# Designing a minibinder for a Mesorhizobium papain-like cysteine peptidase

The target is a papain-like cysteine peptidase from Mesorhizobium, possibly a single domain of it.

Target sequence: MPMLTYQQIVCLGPNCRPKRQIQHHFGQRISRRHVFDWQITPFETVLEYLRRDFRGLFERSDLEFRRGIVRNVRFQTEHQHEFPTDLTPERLDVLYSKARYLHDHWCAATIDALDNTLSTLFVVGVPMPEHIAGQLSNEIAKRCSHKPYLLLDGPEGDYPIGGDTWAGNPKSWAEHLSGFTIEPLSAVASES

Starting binder: MEEFEILEANMTVEDIEVKWIERKRKKDSVSVFLKYRDAKGRRLYQNMPIPAKEYEKILNKSKDELIRILVGLFLSPDEAAEILKR

Structure prediction before any mutation:
Amino acid sequence: MPMLTYQQIVCLGPNCRPKRQIQHHFGQRISRRHVFDWQITPFETVLEYLRRDFRGLFERSDLEFRRGIVRNVRFQTEHQHEFPTDLTPERLDVLYSKARYLHDHWCAATIDALDNTLSTLFVVGVPMPEHIAGQLSNEIAKRCSHKPYLLLDGPEGDYPIGGDTWAGNPKSWAEHLSGFTIEPLSAVASES
Amino acid sequence: MEEFEILEANMTVEDIEVKWIERKRKKDSVSVFLKYRDAKGRRLYQNMPIPAKEYEKILNKSKDELIRILVGLFLSPDEAAEILKR
Repeated sequence: MPMLTYQQIVCLGPNCRPKRQIQHHFGQRISRRHVFDWQITPFETVLEYLRRDFRGLFERSDLEFRRGIVRNVRFQTEHQHEFPTDLTPERLDVLYSKARYLHDHWCAATIDALDNTLSTLFVVGVPMPEHIAGQLSNEIAKRCSHKPYLLLDGPEGDYPIGGDTWAGNPKSWAEHLSGFTIEPLSAVASES
Repeated sequence: MEEFEILEANMTVEDIEVKWIERKRKKDSVSVFLKYRDAKGRRLYQNMPIPAKEYEKILNKSKDELIRILVGLFLSPDEAAEILKR
């Protein structure tokens, strides 16, 4: 059996499904928010985040409001959760500074998760194409080889997205996540 | 130069399909990276840093023995320890 207990769990995109499913399986407070959790981030852009040390991925000049969603046209990301549900194109300029601050905050949380010494389970929401798997595993290894980690590929049987839910199939994900335990450092250990 | 050594394996250990093992040597540790598929068919990319002292105990093993020991350290520490005693 692989190492089954990890001190933190981090989602690496490409959609919101893995975060929703780890919250369902392990609990709402199992992990802090990371930058990929509630945005659509193609795997190629996850690689760009890592290669650029999380810098330059959320510039105002790259963002457009399209079809009710803020999109990054340079990096092909989508940012529904970072803006009000009643956003208008005119309000994007007004709201960008706050959205950028939050994005930077979640980038910092993600950088900390990569750089700290906590053993880490990395989860992705769909199976990675082989060339992506090779490149992503290499970028993670470059950054995280100082600590135990496991990168868990996405579940092969979790498509199509069922019904009205983007979240994926809970039964399929429960099987996919089975056997793993996430034990964040206790508040006592963190406070010591 | 940073020491970097790639071992490749296509083997099955207790229903675990191992595709590839890679090593990167550092001053006090060796980082071992496994690409494998577990018994549930999940595709896994796993890293474990090993103290250099423990890695030195296995330097003189054959390639096949080294692969089994490294897989055992991820999957079965007691089995790995038994192999090291041979």

Every structure and effect described here is computed, and none comes from a binding measurement.

## The binder's sheet and its loops

Problem: What follows from replacing binder I with A at position 16, in strand 2, and V with I at position 32, in strand 3?

Solution: Predicted binding is stronger, and both replacements are kept. Neither position holds a lasting contact with the target before or after, so the contacts do not explain the gain.

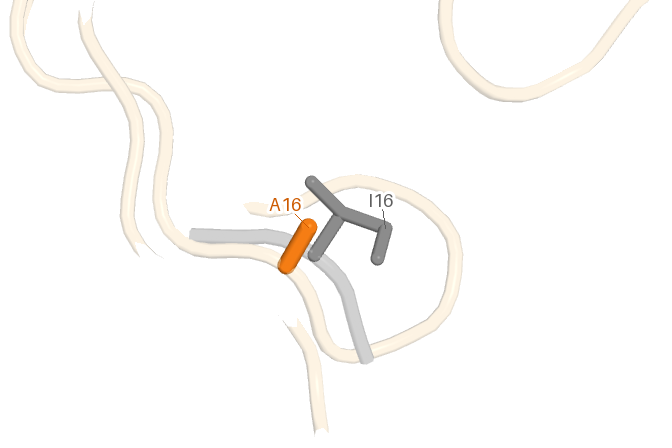
I to A at position 16, with the old side chain gray and the new one orange; target residues, blue in close-ups, are too distant to appear. These views use one predicted model apiece and draw its polar contacts as dashes; the text goes by what most predictions agree on, which may be fewer bonds.

Problem: How does the best design so far respond to K to L at loop position 40 and P to R at position 77, in helix 3?

Solution: The modelled interaction gets weaker, so the pair is dropped. Leucine rests against target M1 but cannot make lysine's hydrogen bond to target S178. Binder K26 also loses its bond to target S145, while position 77 stays off the interface. The lost polar contacts may outweigh the new packing.

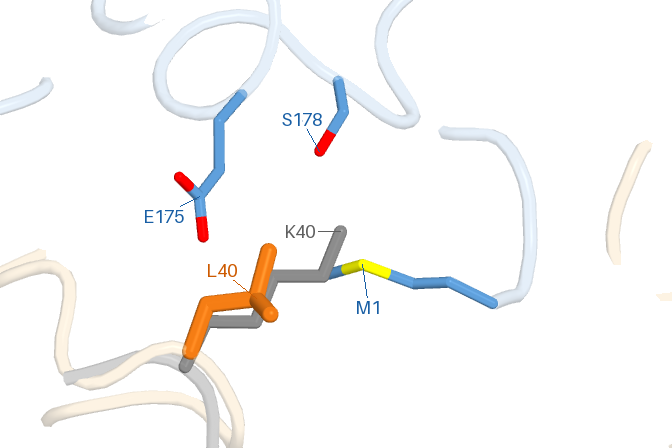
K to L at position 40, near target M1, E175 and S178.

Problem: What is the effect of E to R at position 22, in strand 2, with S to F at position 29, in strand 3?

Solution: The calculation disfavors this step, and it is discarded. Binder R22 grazes target K142, F29 gains packing against target A141 and S145, and the binder shifts. More packing appears elsewhere, but binder K26 loses its bond to target S145, and binder R43 its links to target M128 and E130. Accommodating the ring may cost these polar contacts.

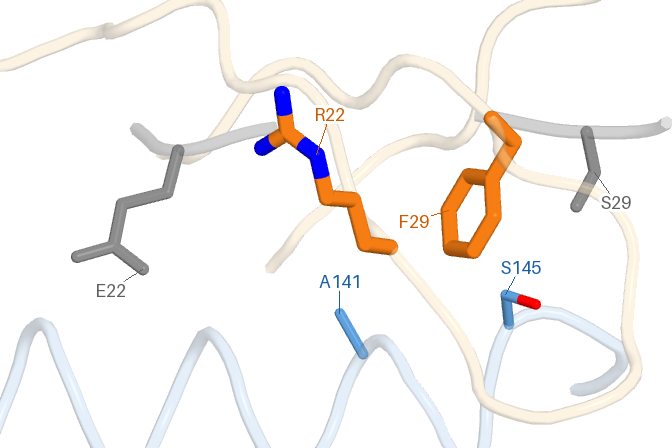
S to F at position 29 and E to R at position 22, with the old binder overlaid on the new pose beside target A141 and S145.

Problem: Strand 3 receives F to V at position 33 and D to H at position 38, and strand 4 receives L to I at position 44. What happens?

Solution: Predicted binding is far weaker, and none is retained. Previously, binder F33 lay against target A141 and S145, D38 brushed target M1, and L44 covered target L150 and L152. The variant cannot be placed reliably, so its contacts are unknown. Valine may be too small to replace the ring, but no replacement is tested alone.

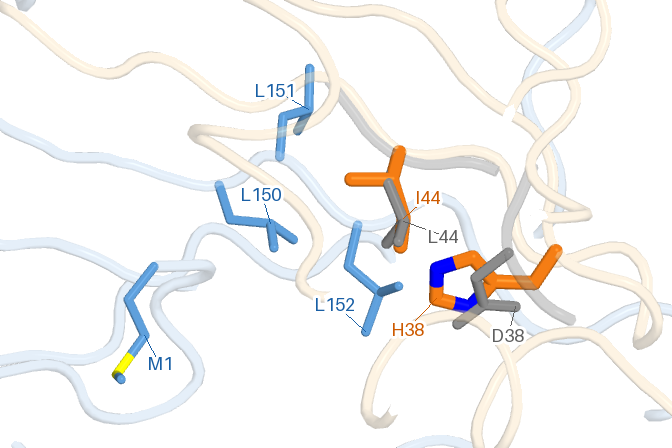
L to I at position 44 and D to H at position 38, with target M1, L150, L151 and L152.

Problem: How does K to L at position 40 fare alongside L to I at position 44 and Q to I at position 46, both in strand 4?

Solution: The modelled interaction gets much weaker, and the set is dropped. Hydrogen bonds disappear from binder position 40 to target S178, from 46 to target Y6, and from 26 to target S145. Both isoleucines meet target L150, but position 44 no longer reaches target L152. Extra hydrocarbon seems a poor exchange for those bonds.

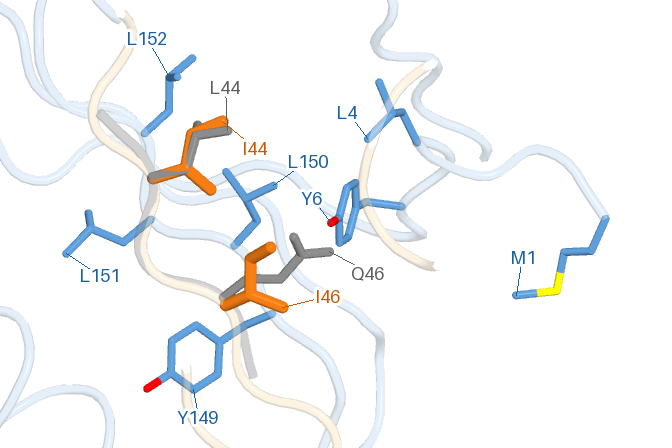
Q to I at position 46 and L to I at position 44, with target residues including Y6, L150 and L152.

## Around target S145 and D153

Problem: What comes of F to E at position 4 and K to L at position 26, both in loops, plus A to P at position 80, in helix 3?

Solution: Predicted binding is weaker, leaving the best design so far unchanged. Position 4 leaves target A141, and position 26 trades its hydrogen bond to target S145 for a glancing touch. Position 80 makes no steady contact, although proline can disturb a helix. Any of the three could contribute.

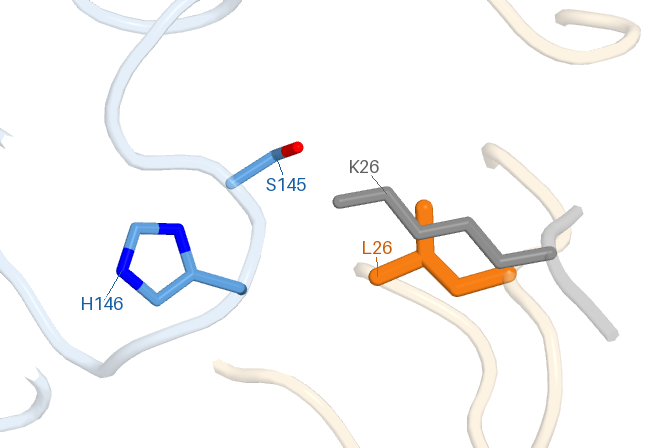
K to L at position 26, beside target S145 and H146.

Problem: Consider K to N at position 26, R to Q at position 43, in strand 4, and L to Q at position 75, in helix 2. What results?

Solution: The step is strongly disfavored by the calculation and set aside. Binder Q43 keeps the backbone pairing with target D153 but loses the salt bridges to target E130 and D153 and the bond to target M128. Binder N26 lets go of target S145, while Q75 gains a backbone bond to target M1. Removing a positive charge from an acidic patch is a plausible cause, though not an isolated one.

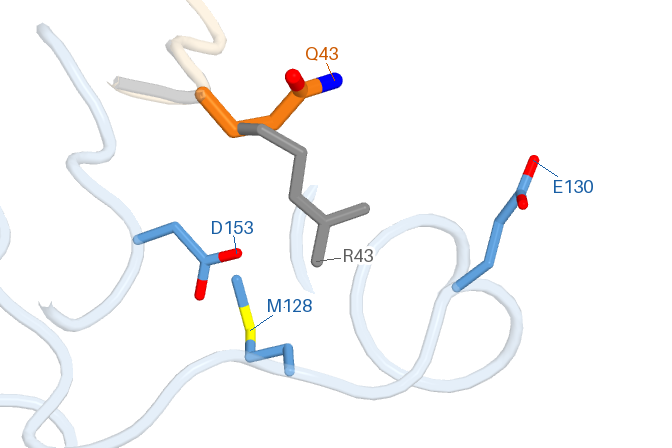
R to Q at position 43, with target M128, E130 and D153.

Problem: What happens with E to R at position 22, K to L at position 26 and, in helix 2, G to K at position 72?

Solution: The modelled interaction gets stronger, and all three carry forward. Binder R22 hydrogen-bonds to target N138, where glutamate had no steady partner. Binder L26 only skims target S145 and H146, N47 stops packing against target S145, and K72 stays clear. The new bond may help, but the first two replacements also appeared in disfavored steps, so their companions seem to matter.

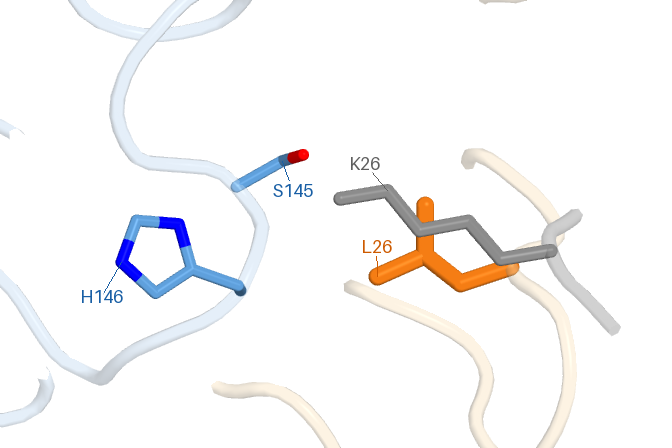
K to L at position 26, shown with target S145 and H146.

## The paired strand

Problem: How does the design respond to Q to I at position 46 with K to Y at loop position 61?

Solution: Predicted binding is weaker, and neither is kept. Binder I46 retains target L150 and adds target P2 but gives up the hydrogen bond to target Y6. Position 61 remains uninvolved. Since packing grows here and elsewhere without benefit, glutamine's polar tip may suit this spot better.

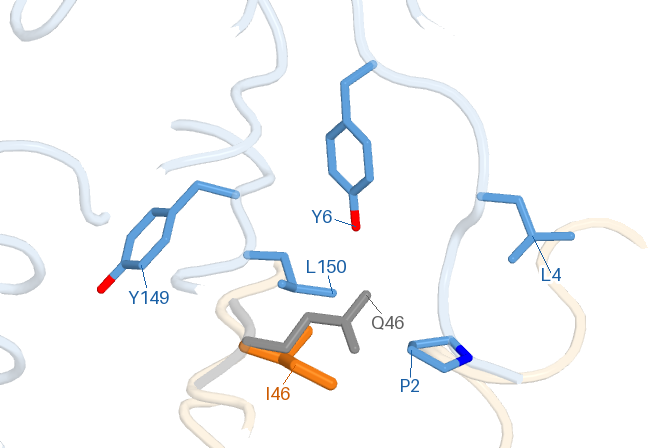
Q to I at position 46, with target residues including P2, Y6 and L150.

Problem: Within strand 4, what do R to H at position 42 and N to Y at position 47 do?

Solution: They make the modelled interaction far weaker and are discarded. No dependable binding arrangement emerges. Binder R42 had lain against target L152, H176 and F180 while bonding to target backbone, and binder N47 had bonded to the backbone of target S145, K147 and Y149. Histidine may lack the reach, and tyrosine may be too bulky.

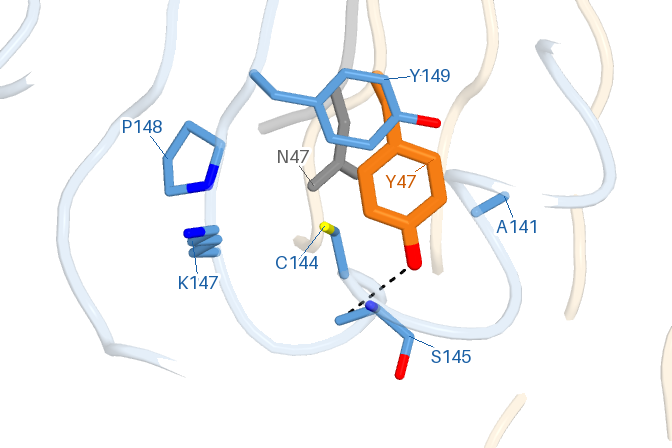
N to Y at position 47, with target residues including S145, K147 and Y149.

Problem: What about M to Y at position 1, K to N at position 24, in strand 2, and N to W at position 47?

Solution: The calculation heavily disfavors them, and none survives. The binder's placement becomes uncertain. Beforehand, binder M1 rested on target N138 and K142, and binder K24 bonded to target S145. A large ring at 47 is again suspect, although the other replacements could share the blame.

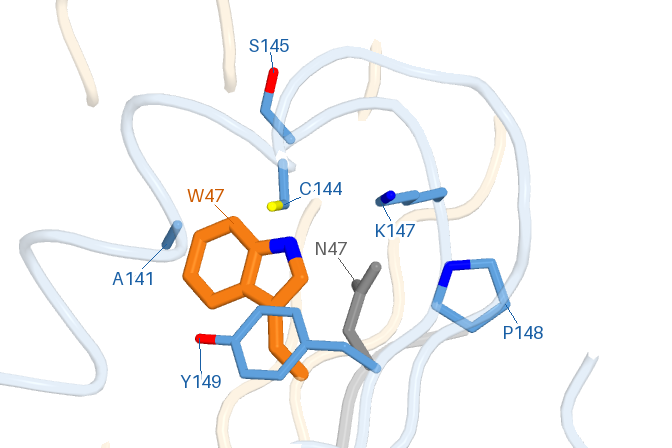
N to W at position 47, near target C144, S145, K147 and Y149.

Problem: How do M to I at position 1, N to H at position 47 and F to L at position 74, in helix 2, fare?

Solution: Predicted binding is much weaker, so they are dropped. Binder H47 keeps the bonds to target K147 and Y149 but not to S145. Positions 1 and 74 lose touch with the target, binder F4 leaves target A141, and binder Y45 leaves target S137. Even a small ring at 47 may unsettle nearby packing.

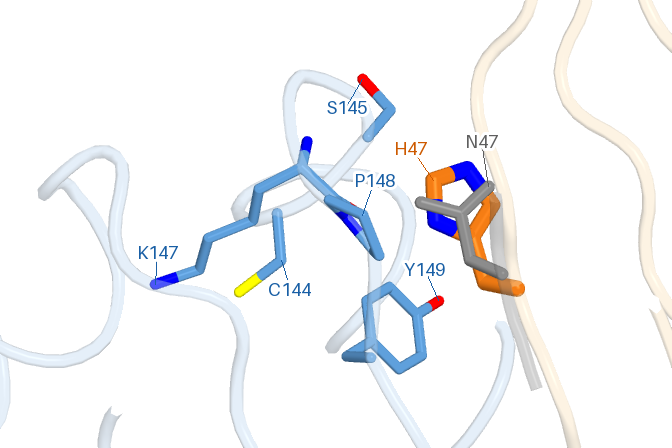
N to H at position 47, beside target S145, K147, P148 and Y149.

## The rim and neighboring strands

Problem: What results from L to M at position 26, K to Y at position 40 and L to E at position 75?

Solution: The modelled interaction gets weaker, and the step is not adopted. Binder M26 settles more fully against target S145 and H146, while position 75 moves its faint contact from target P2 to M1. Binder Y40 meets target M1 instead of bonding to target S178, and binder Q46 loses its bond to target Y6. Again, packing may not repay lost hydrogen bonds.

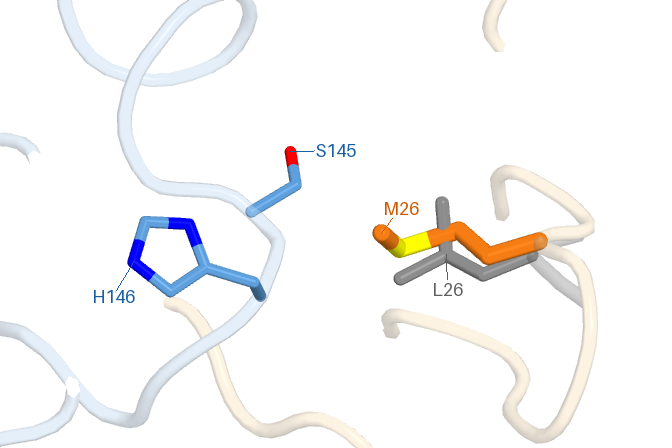
L to M at position 26, next to target S145 and H146.

Problem: What follows F to Y at position 4 with, in strand 3, Y to M at position 36 and D to L at position 38?

Solution: Predicted binding is far weaker, and all are discarded. The complex cannot be modelled with confidence. Of the original residues, only binder F4 had a steady contact, with target A141, so the contacts explain little.

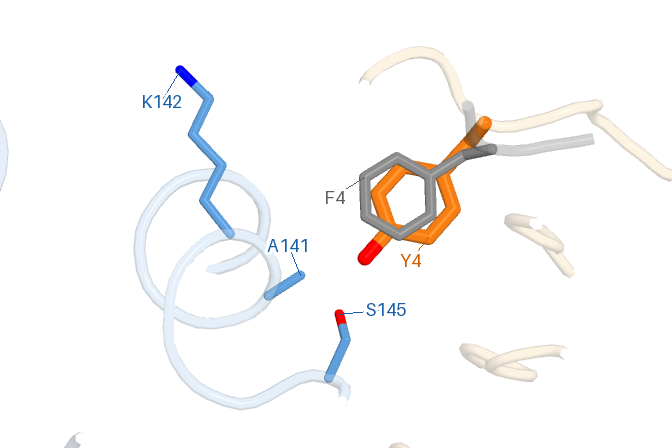
F to Y at position 4, with target A141, K142 and S145.

Problem: What is the effect of F to L at position 4 with, in strand 4, L to I at position 44 and P to V at position 49?

Solution: The calculation favors this step, and all three are kept. Binder L4 leaves target A141, I44 preserves the packing with target L150 and L152, and V49 keeps target H146 and K147 but loses P148. Binder R42 also loses target F180, and binder N47 its bond to target S145. These losses do not explain the gain, though isoleucine and valine generally suit strands and might steady this one.

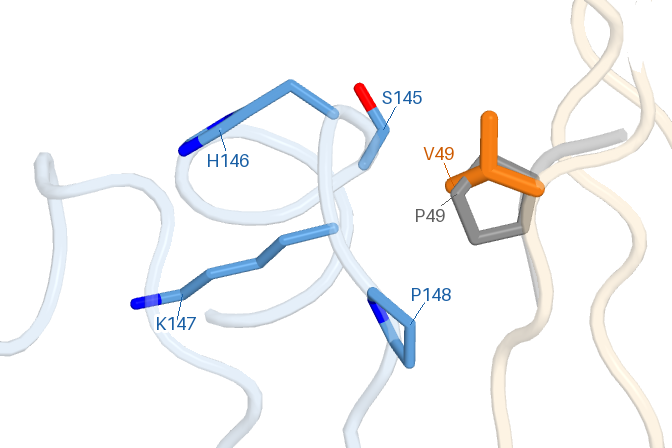
P to V at position 49, with target S145, H146, K147 and P148.

## The whole interface

The best design overall, with far stronger predicted binding than the start, is: MEELEILEANMTVEDAEVKWIRRKRLKDSVSIFLKYRDAKGRRIYQNMVIPAKEYEKILNKSKDELIRILVKLFLSPDEAAEILKR

It carries A16, I32, R22, L26, K72, L4, I44 and V49.

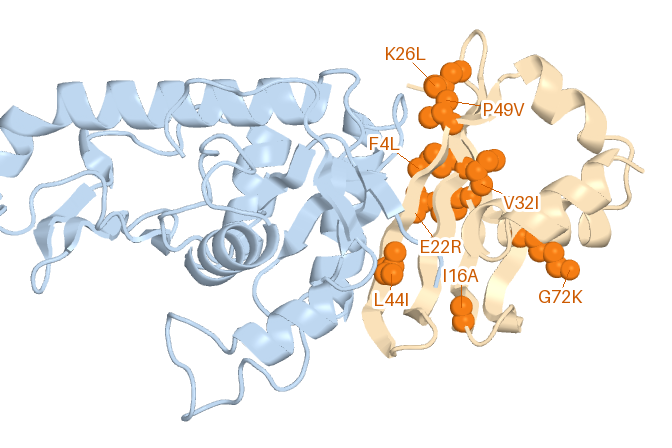
The final complex, with the target pale blue, the binder pale orange and the replaced side chains as orange spheres.

The predictions favor a binder strand whose positions 43, 45 and 47 pair with the backbone of target D153, L151 and Y149. Along it, they favor a long R42 reaching target H176 and S178, a positive R43 beside target E130 and D153, and a compact, polar N47. Glutamine is preferred to isoleucine at 46, although its bond to target Y6 is not steady in the final model.

The favored packing comes from an aliphatic residue at 44 over target L150 and L152, binder Y45 against target A133, S137 and L151, binder F33 against target A141, S145 and Y149, and binder V49 beside target H146 and K147. Around this core, binder K24 and S31 bond to target S145, K35 pairs with target E130, and K40 bonds to target S178.

The predictions argue against rings at 47, neutralizing 43, shrinking 33 or 42, and exchanging polar tips at 40 or 46 for hydrophobic bulk. Because every step combines replacements, these preferences remain inferences.